Target, a YqcC family protein from Alteromonas: MVNQVYQDMASAIETLVLLMDNEGLWPSTNSTDAEPSETALRSQVPFALDTMGFESWLAYVFIPKMKHILSAQMPIPSMSITPAAEQYFTQAPPAILDQLKTIDGLSSKANLNE

Starting antibody Fv, with heavy (HC) and light (LC) chains each numbered sequentially: VH: EVQLVESGGGLVQPGGSLRLSCAASGFTVSKHGMHWVRQAPGKGLEWVGWIRLSAGSIDYADSVKGRFTISADTSKNTAYLQMNSLRAEDTAVYYCARTYGGLNYWGQGTLVTVSS VL: DIQMTQSPSSLSASVGDRVTITCRASQDISSILAWYQQKPGKAPKLLIYSASSLQSGVPSRFSGSGSGTDFTLTISSLQPEDFATYYCQQNKKLPLTFGQGTKVEIK

Predicted structure:
Amino acid sequence: MVNQVYQDMASAIETLVLLMDNEGLWPSTNSTDAEPSETALRSQVPFALDTMGFESWLAYVFIPKMKHILSAQMPIPSMSITPAAEQYFTQAPPAILDQLKTIDGLSSKANLNE
Amino acid sequence: EVQLVESGGGLVQPGGSLRLSCAASGFTVSKHGMHWVRQAPGKGLEWVGWIRLSAGSIDYADSVKGRFTISADTSKNTAYLQMNSLRAEDTAVYYCARTYGGLNYWGQGTLVTVSS
Amino acid sequence: DIQMTQSPSSLSASVGDRVTITCRASQDISSILAWYQQKPGKAPKLLIYSASSLQSGVPSRFSGSGSGTDFTLTISSLQPEDFATYYCQQNKKLPLTFGQGTKVEIK
């Protein structure tokens, strides 16, 4: 797999961070919402839906995990986040959904042997 | 109430260094994206860079990359712009700003003049 | 980088006129566009975000429209306090980029 997919994924993750700021989706904005506890972060439920909202999962679980994977040059996991976002992300802005589709596509590309 | 106050501007010679501060109140700097935007006299707006510390994100415009460094000090709730190897074309009013939808909270700006 | 082009560069108008400023992006930015007003010696002020969302405290005579690459800011009835320079800005992708500005002057 060429280094371009890692660069594209890194750029896509940074764009997701920017878009979440633009849309006010980080839970820390003048809200009483705290960062998730260690227990909430260790949820065994997909997307941590039993302990946090989907946008919190993006901010505190997904984004940090992907940044670690990319900085450590670990294999990019195969993922499909968009269907879950469409189901669980209440009032998700279209730009966020489009960016998640881009990220899903990059993860699929990273895992192809063609 | 969200407020941003820049300081640290002044006159500096080409090749010199200067550090700007952006003191924030009404929110925690480490948990929000912080942007620097500059405006040369009589010119338009140019994005300089940003930091979102809690997400580990920092990036710069190509025109300043390698010369400028953005950081934040959570104990002082302050973002910084360290400017090194300054050039005449870096002369501008420098603003810090925070995003919600767009750049909706701006400081008053601080003037940096690079001249021999 | 995504280039933002505003039109016109300047205009003169009378109080009460309908004013339209356009902004074109060099590539698709969906609806992730903001409009700012700047008066001399002051920081820019956000008017519109997400192409058409009015920022809190901004008068309803300001409106925005468009998506993709073509965007418009409209002032439905120009007031004396609206003389300023207006900038569009995409914030879909880093680096964030601004249009060159449109100066609105009283006739």
């Amino acid at each position: 797999m060429v280094n371009q997919v890692y660069q594209d994924m890194a750029s896509a993750i940074e764009t997701l961070v920017l878009l979440m700021d633009n849309e006010g989706l980080w839970p820390s904005t003048n809200s009483t919402d705290a960062e998730p506890s260690e227990t909430a972060l260790r949820s065994q439920v997909p997307f941590a839906l039993d302990t946090m909202g989907f946008e919190s999962w993006l901010a505190y679980v997904f984004i940090p995990k992907m940044k670690h994977i990319l900085s450590a040059q670990m294999p990019i996991p195969s993922m499909s986040i968009t269907p879950a976002a469409e189901q669980y992300f209440t009032q998700a802005p279209p730009a966020i959904l489009d960016q998640l589709k881009t990220i899903d596509g990059l993860s699929s590309k990273a895992n192809l042997n063609e | 109430e969200v407020q941003l106050v820049e300081s640290g501007g002044g006159l500096v010679q080409p090749g010199g260094s200067l550090r700007l501060s952006c003191a924030a109140s009404g929110f925690t700097v480490s948990k929000h994206g912080m942007h620097w935007v500059r405006q040369a006299p009589g010119k338009g707006l140019e994005w300089v860079g940003w930091i979102r510390l809690s997400a580990g994100s920092i990036d710069y415009a190509d025109s300043v990359k390698g010369r400028f460094t953005i950081s934040a000090d959570t104990s002082k709730n302050t973002a910084y712009l360290q400017m090194n190897s300054l050039r005449a074309e870096d002369t501008a009013v420098y603003y810090c700003a925070r995003t919600y939808g767009g750049l909706n909270y701006w400081g008053q700006g601080t003037l940096v003049t690079v001249s021999s | 980088d995504i280039q933002m082009t505003q039109s016109p560069s300047s205009l003169s108008a009378s109080v009460g006129d309908r004013v339209t400023i356009t902004c074109r992006a060099s590539q698709d930015i969906s609806s992730i566009l903001a409009w700012y007003q700047q008066k001399p010696g002051k920081a820019p002020k956000l008017l519109i975000y997400s192409a058409s969302s009015l920022q809190s405290g901004v008068p309803s005579r300001f409106s925005g429209s468009g998506s993709g690459t073509d965007f418009t800011l409209t002032i439905s009835s120009l007031q004396p306090e609206d003389f300023a320079t207006y900038y569009c800005q995409q914030n879909k992708k880093l680096p964030l980029t601004f249009g060159q500005g449109t100066k609105v002057e009283i006739k």

All structures and effects on binding described here were predicted computationally, and none was measured at the bench.

## HC G101→R

HC G101→R, in CDR-H3, was predicted to be advantageous and entered the parent sequence, the running best design. Arginine kept glycine's backbone-to-backbone hydrogen bond with target N22 and added no steady side-chain contact. Elsewhere, HC W50 gained packing against target D21, and HC G102 replaced LC N91 in a backbone hydrogen bond to target N22, so the benefit may have been indirect.

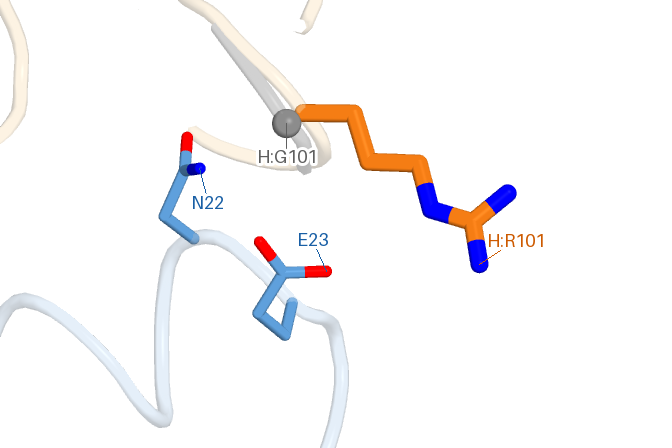
HC G101→R beside target N22 and E23, with the old side chain gray, the new one orange and target residues blue. Each close-up shows one of several predicted models, with close polar atoms joined by dashes; the discussion ignores those that don't recur across predictions.

## HC Y100→H

HC Y100→H, in CDR-H3, ranked level with the parent sequence and was not kept. Histidine still lay against target G24 and also reached T29. Nearby, HC W50, T99 and G102 lost contacts with target D21 or N22, while LC N91 regained its bond. These changes may have cancelled out.

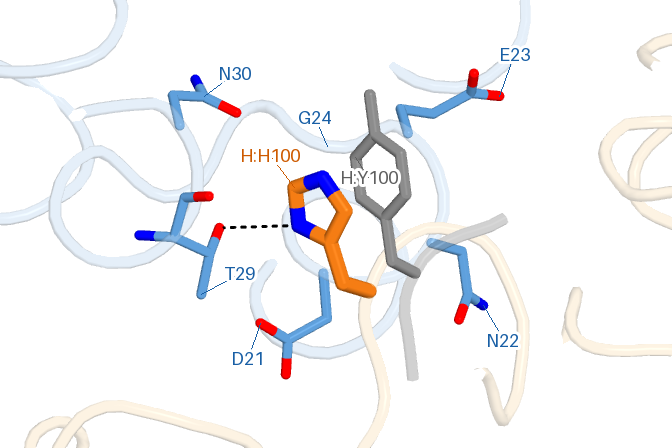
HC Y100→H with target D21 through G24, T29 and N30.

## LC K93→R

In CDR-L3, LC K93→R was predicted to be tolerated but was not adopted. Both positively charged side chains only grazed target T15 and L18, which probably left little for the swap to change.

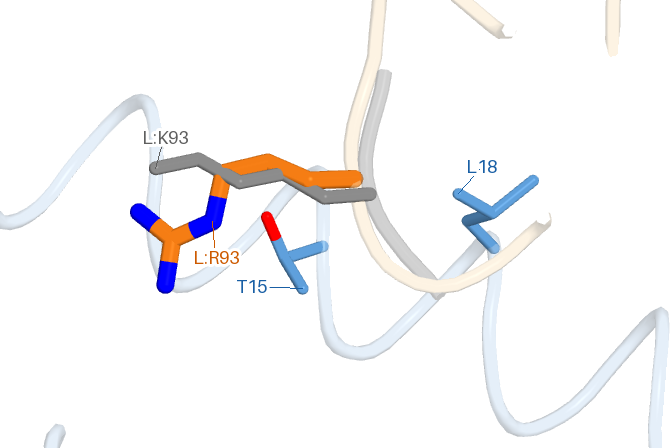
LC K93→R with target T15 and L18.

## HC R52→Y and LC L96→K

The variant combining HC R52→Y in CDR-H2 with LC L96→K in CDR-L3 ranked worse and was dropped. Tyrosine preserved the packing against target V17, D21 and W26, but exchanged a salt bridge to D21 for a hydrogen bond to W26. Lysine largely lost leucine's hydrophobic contact with target L18. Either loss could have been responsible.

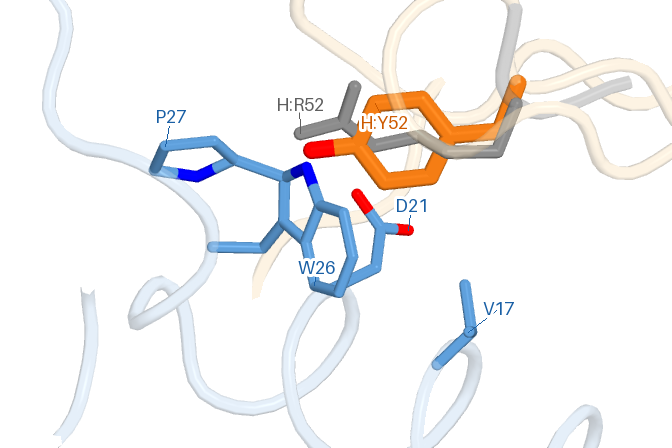
HC R52→Y with target V17, D21, W26 and P27.

## LC L94→Y

LC L94→Y, in CDR-L3, was expected to hurt, so leucine stayed. Tyrosine retained the contact with target L18 and extended to E14, while LC I32 gained packing against target L19. The added contacts did not explain the decline, though a compact aliphatic side chain may fit here better than a bulky, partly polar ring.

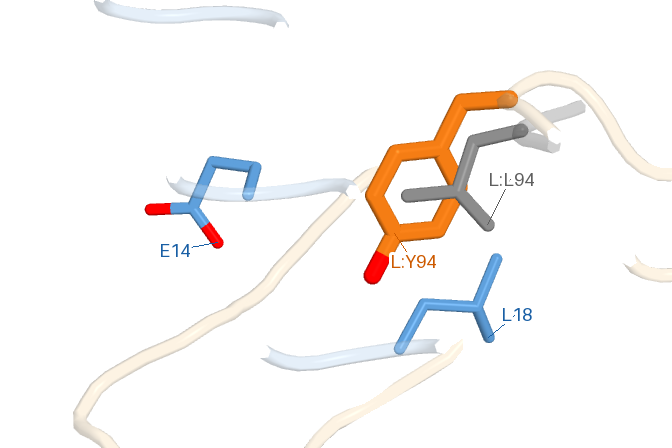
LC L94→Y with target E14 and L18.

## HC R52→K

HC R52→K ranked better and joined HC R101 in the parent sequence. Like arginine, lysine lay against target V17, D21 and W26 and formed a salt bridge with D21. The differences were elsewhere: HC R101 gained a salt bridge to target E23 and a further backbone hydrogen bond to N22, HC H32 met target T29, and HC T99 lost packing against target D21 and N22. The slimmer lysine may have let neighboring loops settle while preserving the charge pair.

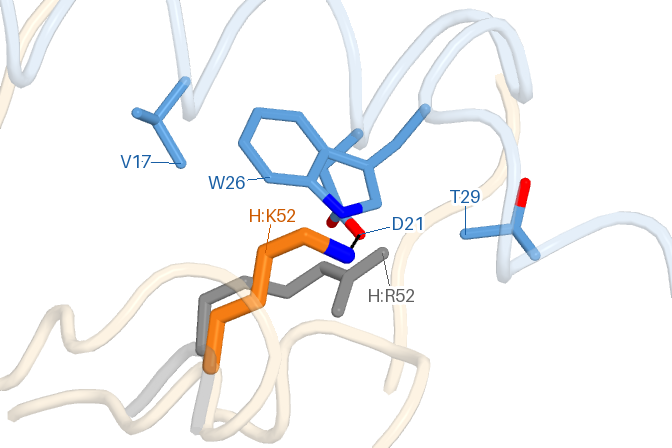
HC R52→K with target V17, D21, W26 and T29.

## HC R101→N

The prediction for HC R101→N was neutral, and arginine remained. Asparagine kept the backbone-to-backbone bond with target N22 but lost the additional bond to that residue and the E23 salt bridge. HC T99 and LC N91 gained packing against target N22, perhaps compensating. The salt bridge therefore appeared dispensable.

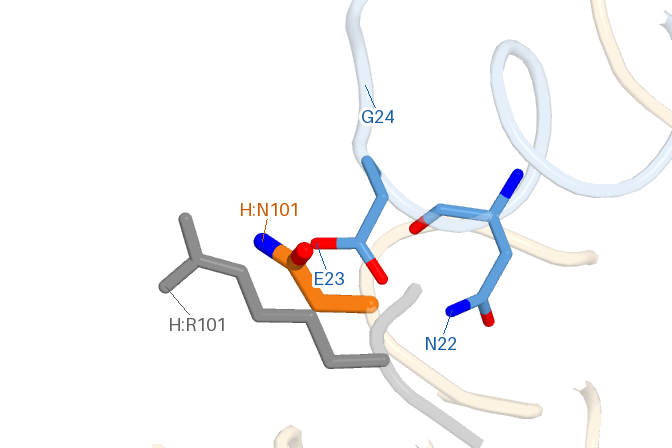
HC R101→N with target N22, E23 and G24.

## LC K93→R on the HC K52 background

Tried on the updated parent sequence, LC K93→R ranked about the same and was left out. Lysine skimmed target S11, T15 and L18, and arginine only T15 and L18, consistent with a peripheral position.

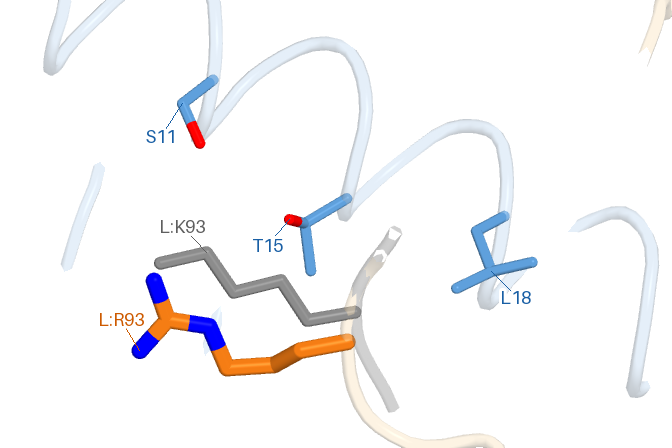
LC K93→R with target S11, T15 and L18.

## HC K52→R and LC N91→R

Pairing HC K52→R with LC N91→R in CDR-L3 was predicted to be damaging, and neither was kept. HC position 52 retained its packing and its salt bridge to target D21, and LC position 91 still hydrogen-bonded to target N22, so the contacts offered no explanation. Undoing the earlier lysine mutation may have been enough, leaving the effect of LC R91 unresolved.

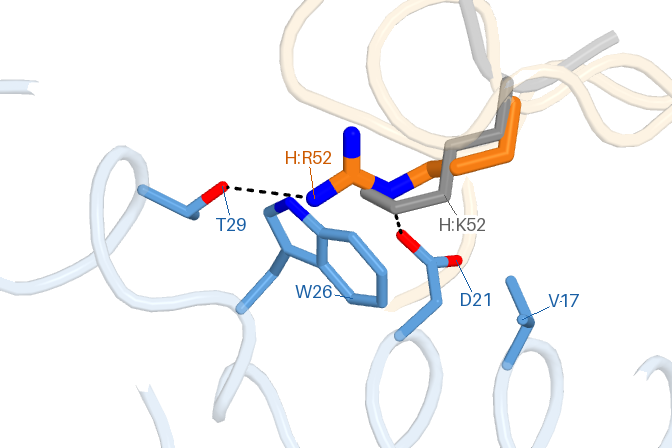
HC K52→R with target V17, D21, W26 and T29.

## HC T99→W

HC T99→W, in CDR-H3, ranked far worse and was discarded. Threonine had hydrogen-bonded to target D21. The variant could not be placed reliably on the target, so its contacts were unknown, but tryptophan was plausibly too large for a site occupied by a small polar residue.

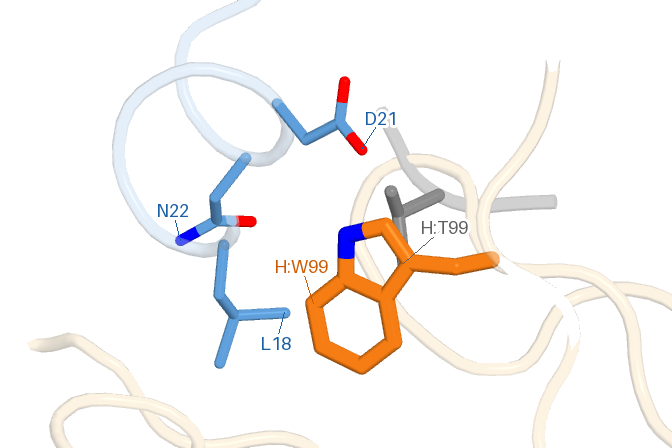
HC T99→W with target L18, D21 and N22.

## HC G102→R

HC G102→R, also in CDR-H3, was expected to hurt and was not retained. Arginine formed a salt bridge with target E23, but HC positions 101 and 102 both gave up backbone hydrogen bonds to target N22. Glycine may permit a loop shape that matters more than the new charge pair.

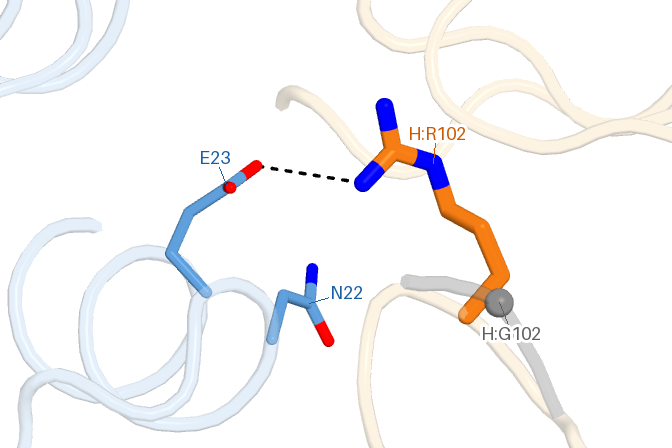
HC G102→R with target N22 and E23.

## HC H32→F and HC G102→R

With HC H32→F in CDR-H1 alongside HC G102→R, the variant ranked far worse and was rejected. Phenylalanine rested against target T29 as histidine had. Arginine only brushed target N22, with neither glycine's hydrogen bond nor a salt bridge, and packing against target V17, E23 and S28 was lost elsewhere. The drop exceeded that for HC G102→R alone, suggesting that phenylalanine added a cost in this combination.

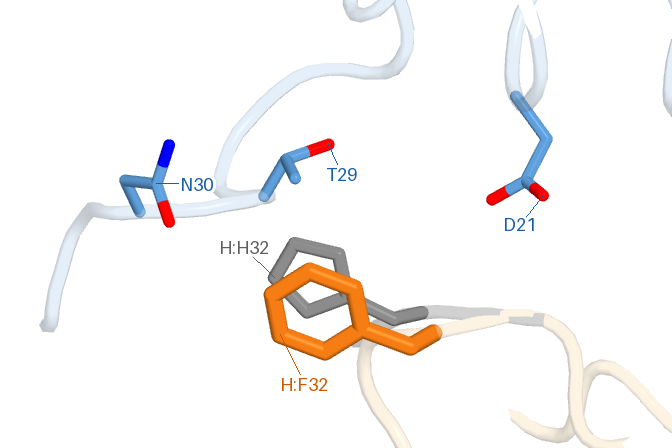
HC H32→F with target D21, T29 and N30.

## HC R101→E and LC L96→Y

Together, HC R101→E and LC L96→Y were predicted to be severely damaging and were dropped. In the parent sequence, HC R101 engaged target N22 and E23, and LC L96 lay against target L18. The variant had no dependable binding arrangement. Glutamate might have repelled target E23, or tyrosine might have crowded target L18, but their effects could not be separated.

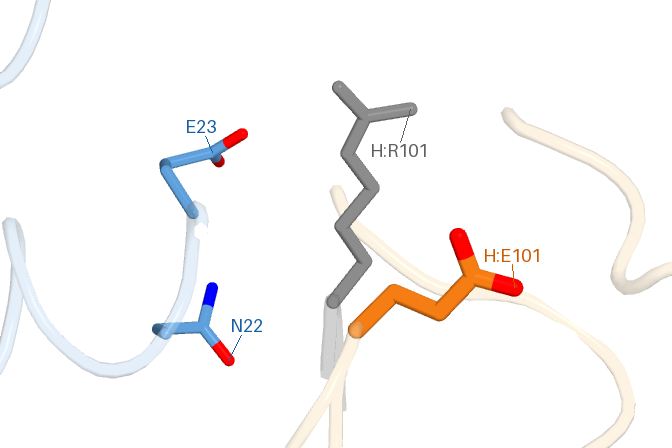
HC R101→E laid onto the pose of the parent sequence, with target N22 and E23.

## HC H35→Q

HC H35→Q, in CDR-H1, was expected neither to help nor to hurt, and histidine stayed. It had only marginal contact with target L18, and glutamine had no lasting contact at all. Despite some reshuffling elsewhere, this position seemed to contribute little directly.

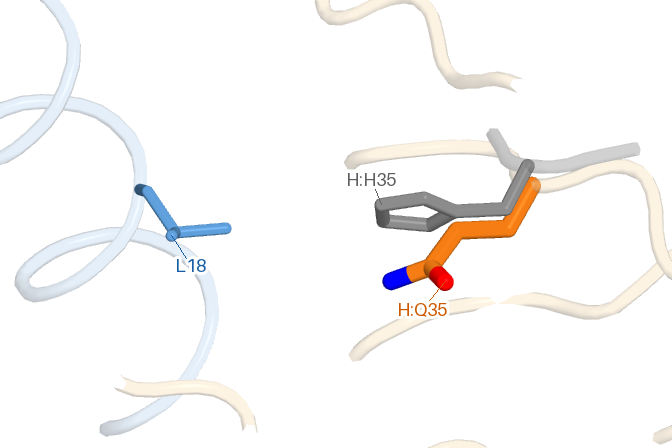
HC H35→Q with target L18.

## HC A55→Y and LC N91→D

HC A55→Y in CDR-H2, combined with LC N91→D, ranked far worse and was set aside. Tyrosine kept alanine's contact with target W26 and its backbone bond to K67, but traded V17 for I63. Aspartate still hydrogen-bonded to target N22. Meanwhile, HC G56 and S57 lost their bonds to target K67, and LC L96 came away from target L18. The ring may have displaced CDR-H2, or the added negative charge may have been unfavorable near target D21 and E23.

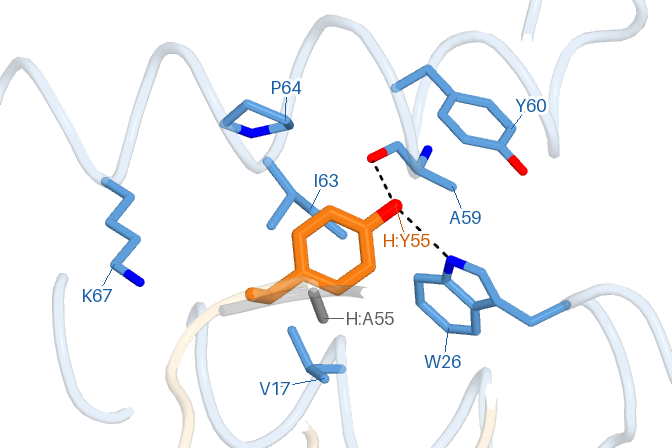
HC A55→Y with target residues including V17, W26, I63 and K67.

## HC H32→Y and HC K52→H

The pair HC H32→Y and HC K52→H was predicted to be tolerated, leaving the parent sequence unchanged. Position 32 shifted its contact from target T29 to P27. Histidine at 52 maintained the packing against target V17, D21 and W26, with a hydrogen bond to D21 replacing the salt bridge. A hydrogen bond may suffice there, unless the tyrosine masked a loss.

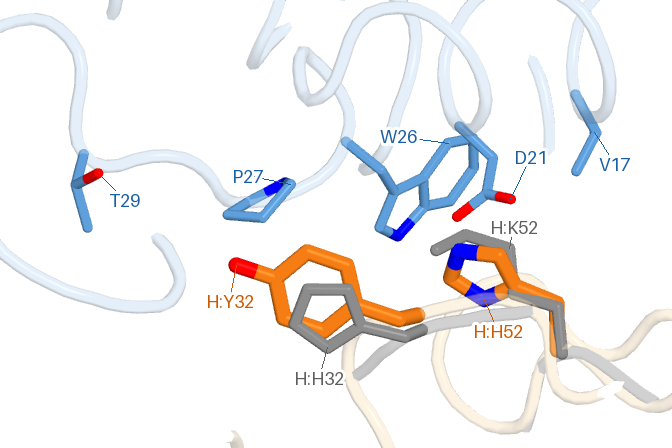
HC K52→H and HC H32→Y with target V17, D21, W26, P27 and T29.

## HC Y100→D

HC Y100→D made no clear difference to the ranking and was not carried forward. Tyrosine had covered target E23 and G24, whereas aspartate scarcely reached N22. HC T99 gained packing against target D21 and N22 as other neighbors lost contacts. The aromatic ring appeared inessential.

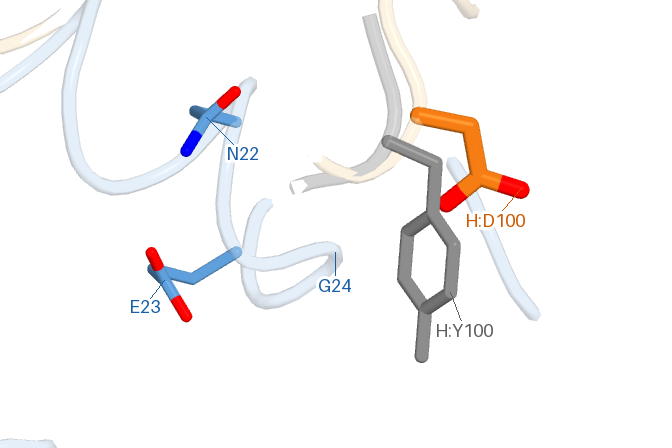
HC Y100→D with target N22, E23 and G24.

## LC S30→Y and LC K92→V

LC S30→Y in CDR-L1, combined with LC K92→V in CDR-L3, was expected to help, and both mutations were kept. Serine had made no stable contact, but tyrosine lay against the helical target residues P94, A95 and D98 and hydrogen-bonded to D98. Such a patch suits a flat ring tipped with a hydroxyl. Valine, like lysine, only grazed target T15, L18 and L19. The new patch was a plausible source of the gain, but neither mutation was tested alone.

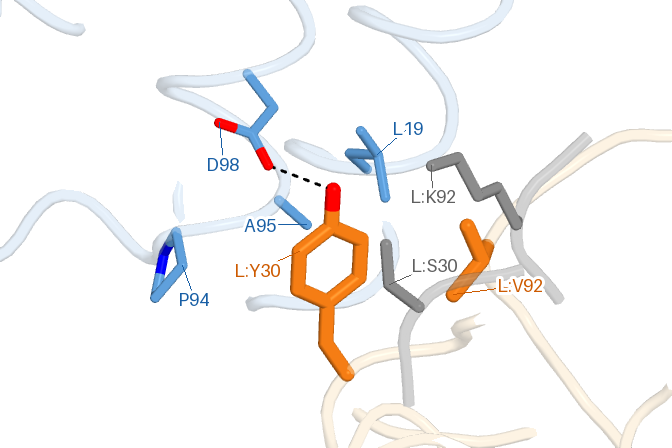
LC S30→Y and LC K92→V with target L19, P94, A95 and D98.

## Final design

The best design carried HC R52→K, HC G101→R, LC S30→Y and LC K92→V. It ranked far better than the start, and its interface was predicted with confidence.

Final sequence: VH: EVQLVESGGGLVQPGGSLRLSCAASGFTVSKHGMHWVRQAPGKGLEWVGWIKLSAGSIDYADSVKGRFTISADTSKNTAYLQMNSLRAEDTAVYYCARTYRGLNYWGQGTLVTVSS VL: DIQMTQSPSSLSASVGDRVTITCRASQDIYSILAWYQQKPGKAPKLLIYSASSLQSGVPSRFSGSGSGTDFTLTISSLQPEDFATYYCQQNVKLPLTFGQGTKVEIK

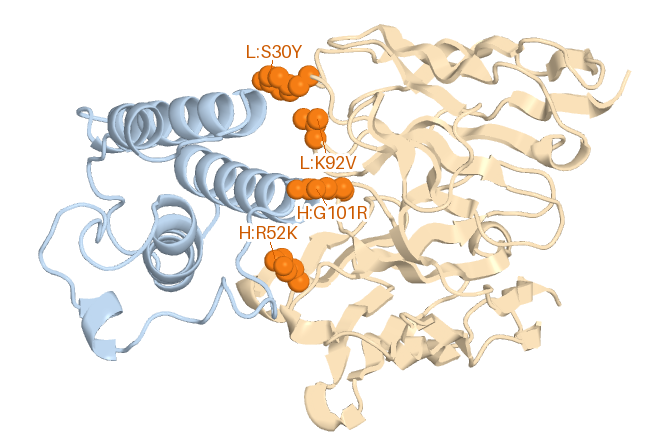
The final complex, with the target pale blue, the binder pale orange and side chains that differ from the start as orange spheres.

## What the predictions favored

The modelled interface centered on target D21 and N22. HC position 52 favored a side chain able to bond with target D21 while packing against W26, with lysine ahead of arginine. Target N22 was held by the backbone of HC R101 and G102, with small HC T99 alongside. Arginine or asparagine served at HC 101, and HC 100 was permissive.

Around this center, HC W50 and the leucines at LC 94 and 96 gave target L18 hydrophobic cover, while small HC A55, G56 and S57 hydrogen-bonded to target K67. LC Y30, introduced with V92, extended the interface across target P94, A95 and D98.

The predictions disfavored bulky replacements at HC 99, HC 102 and LC 94. Paired mutations also argued, less conclusively, against a large ring at HC 55, phenylalanine at HC 32, acidic residues at HC 101 or LC 91, and replacing leucine at LC 96.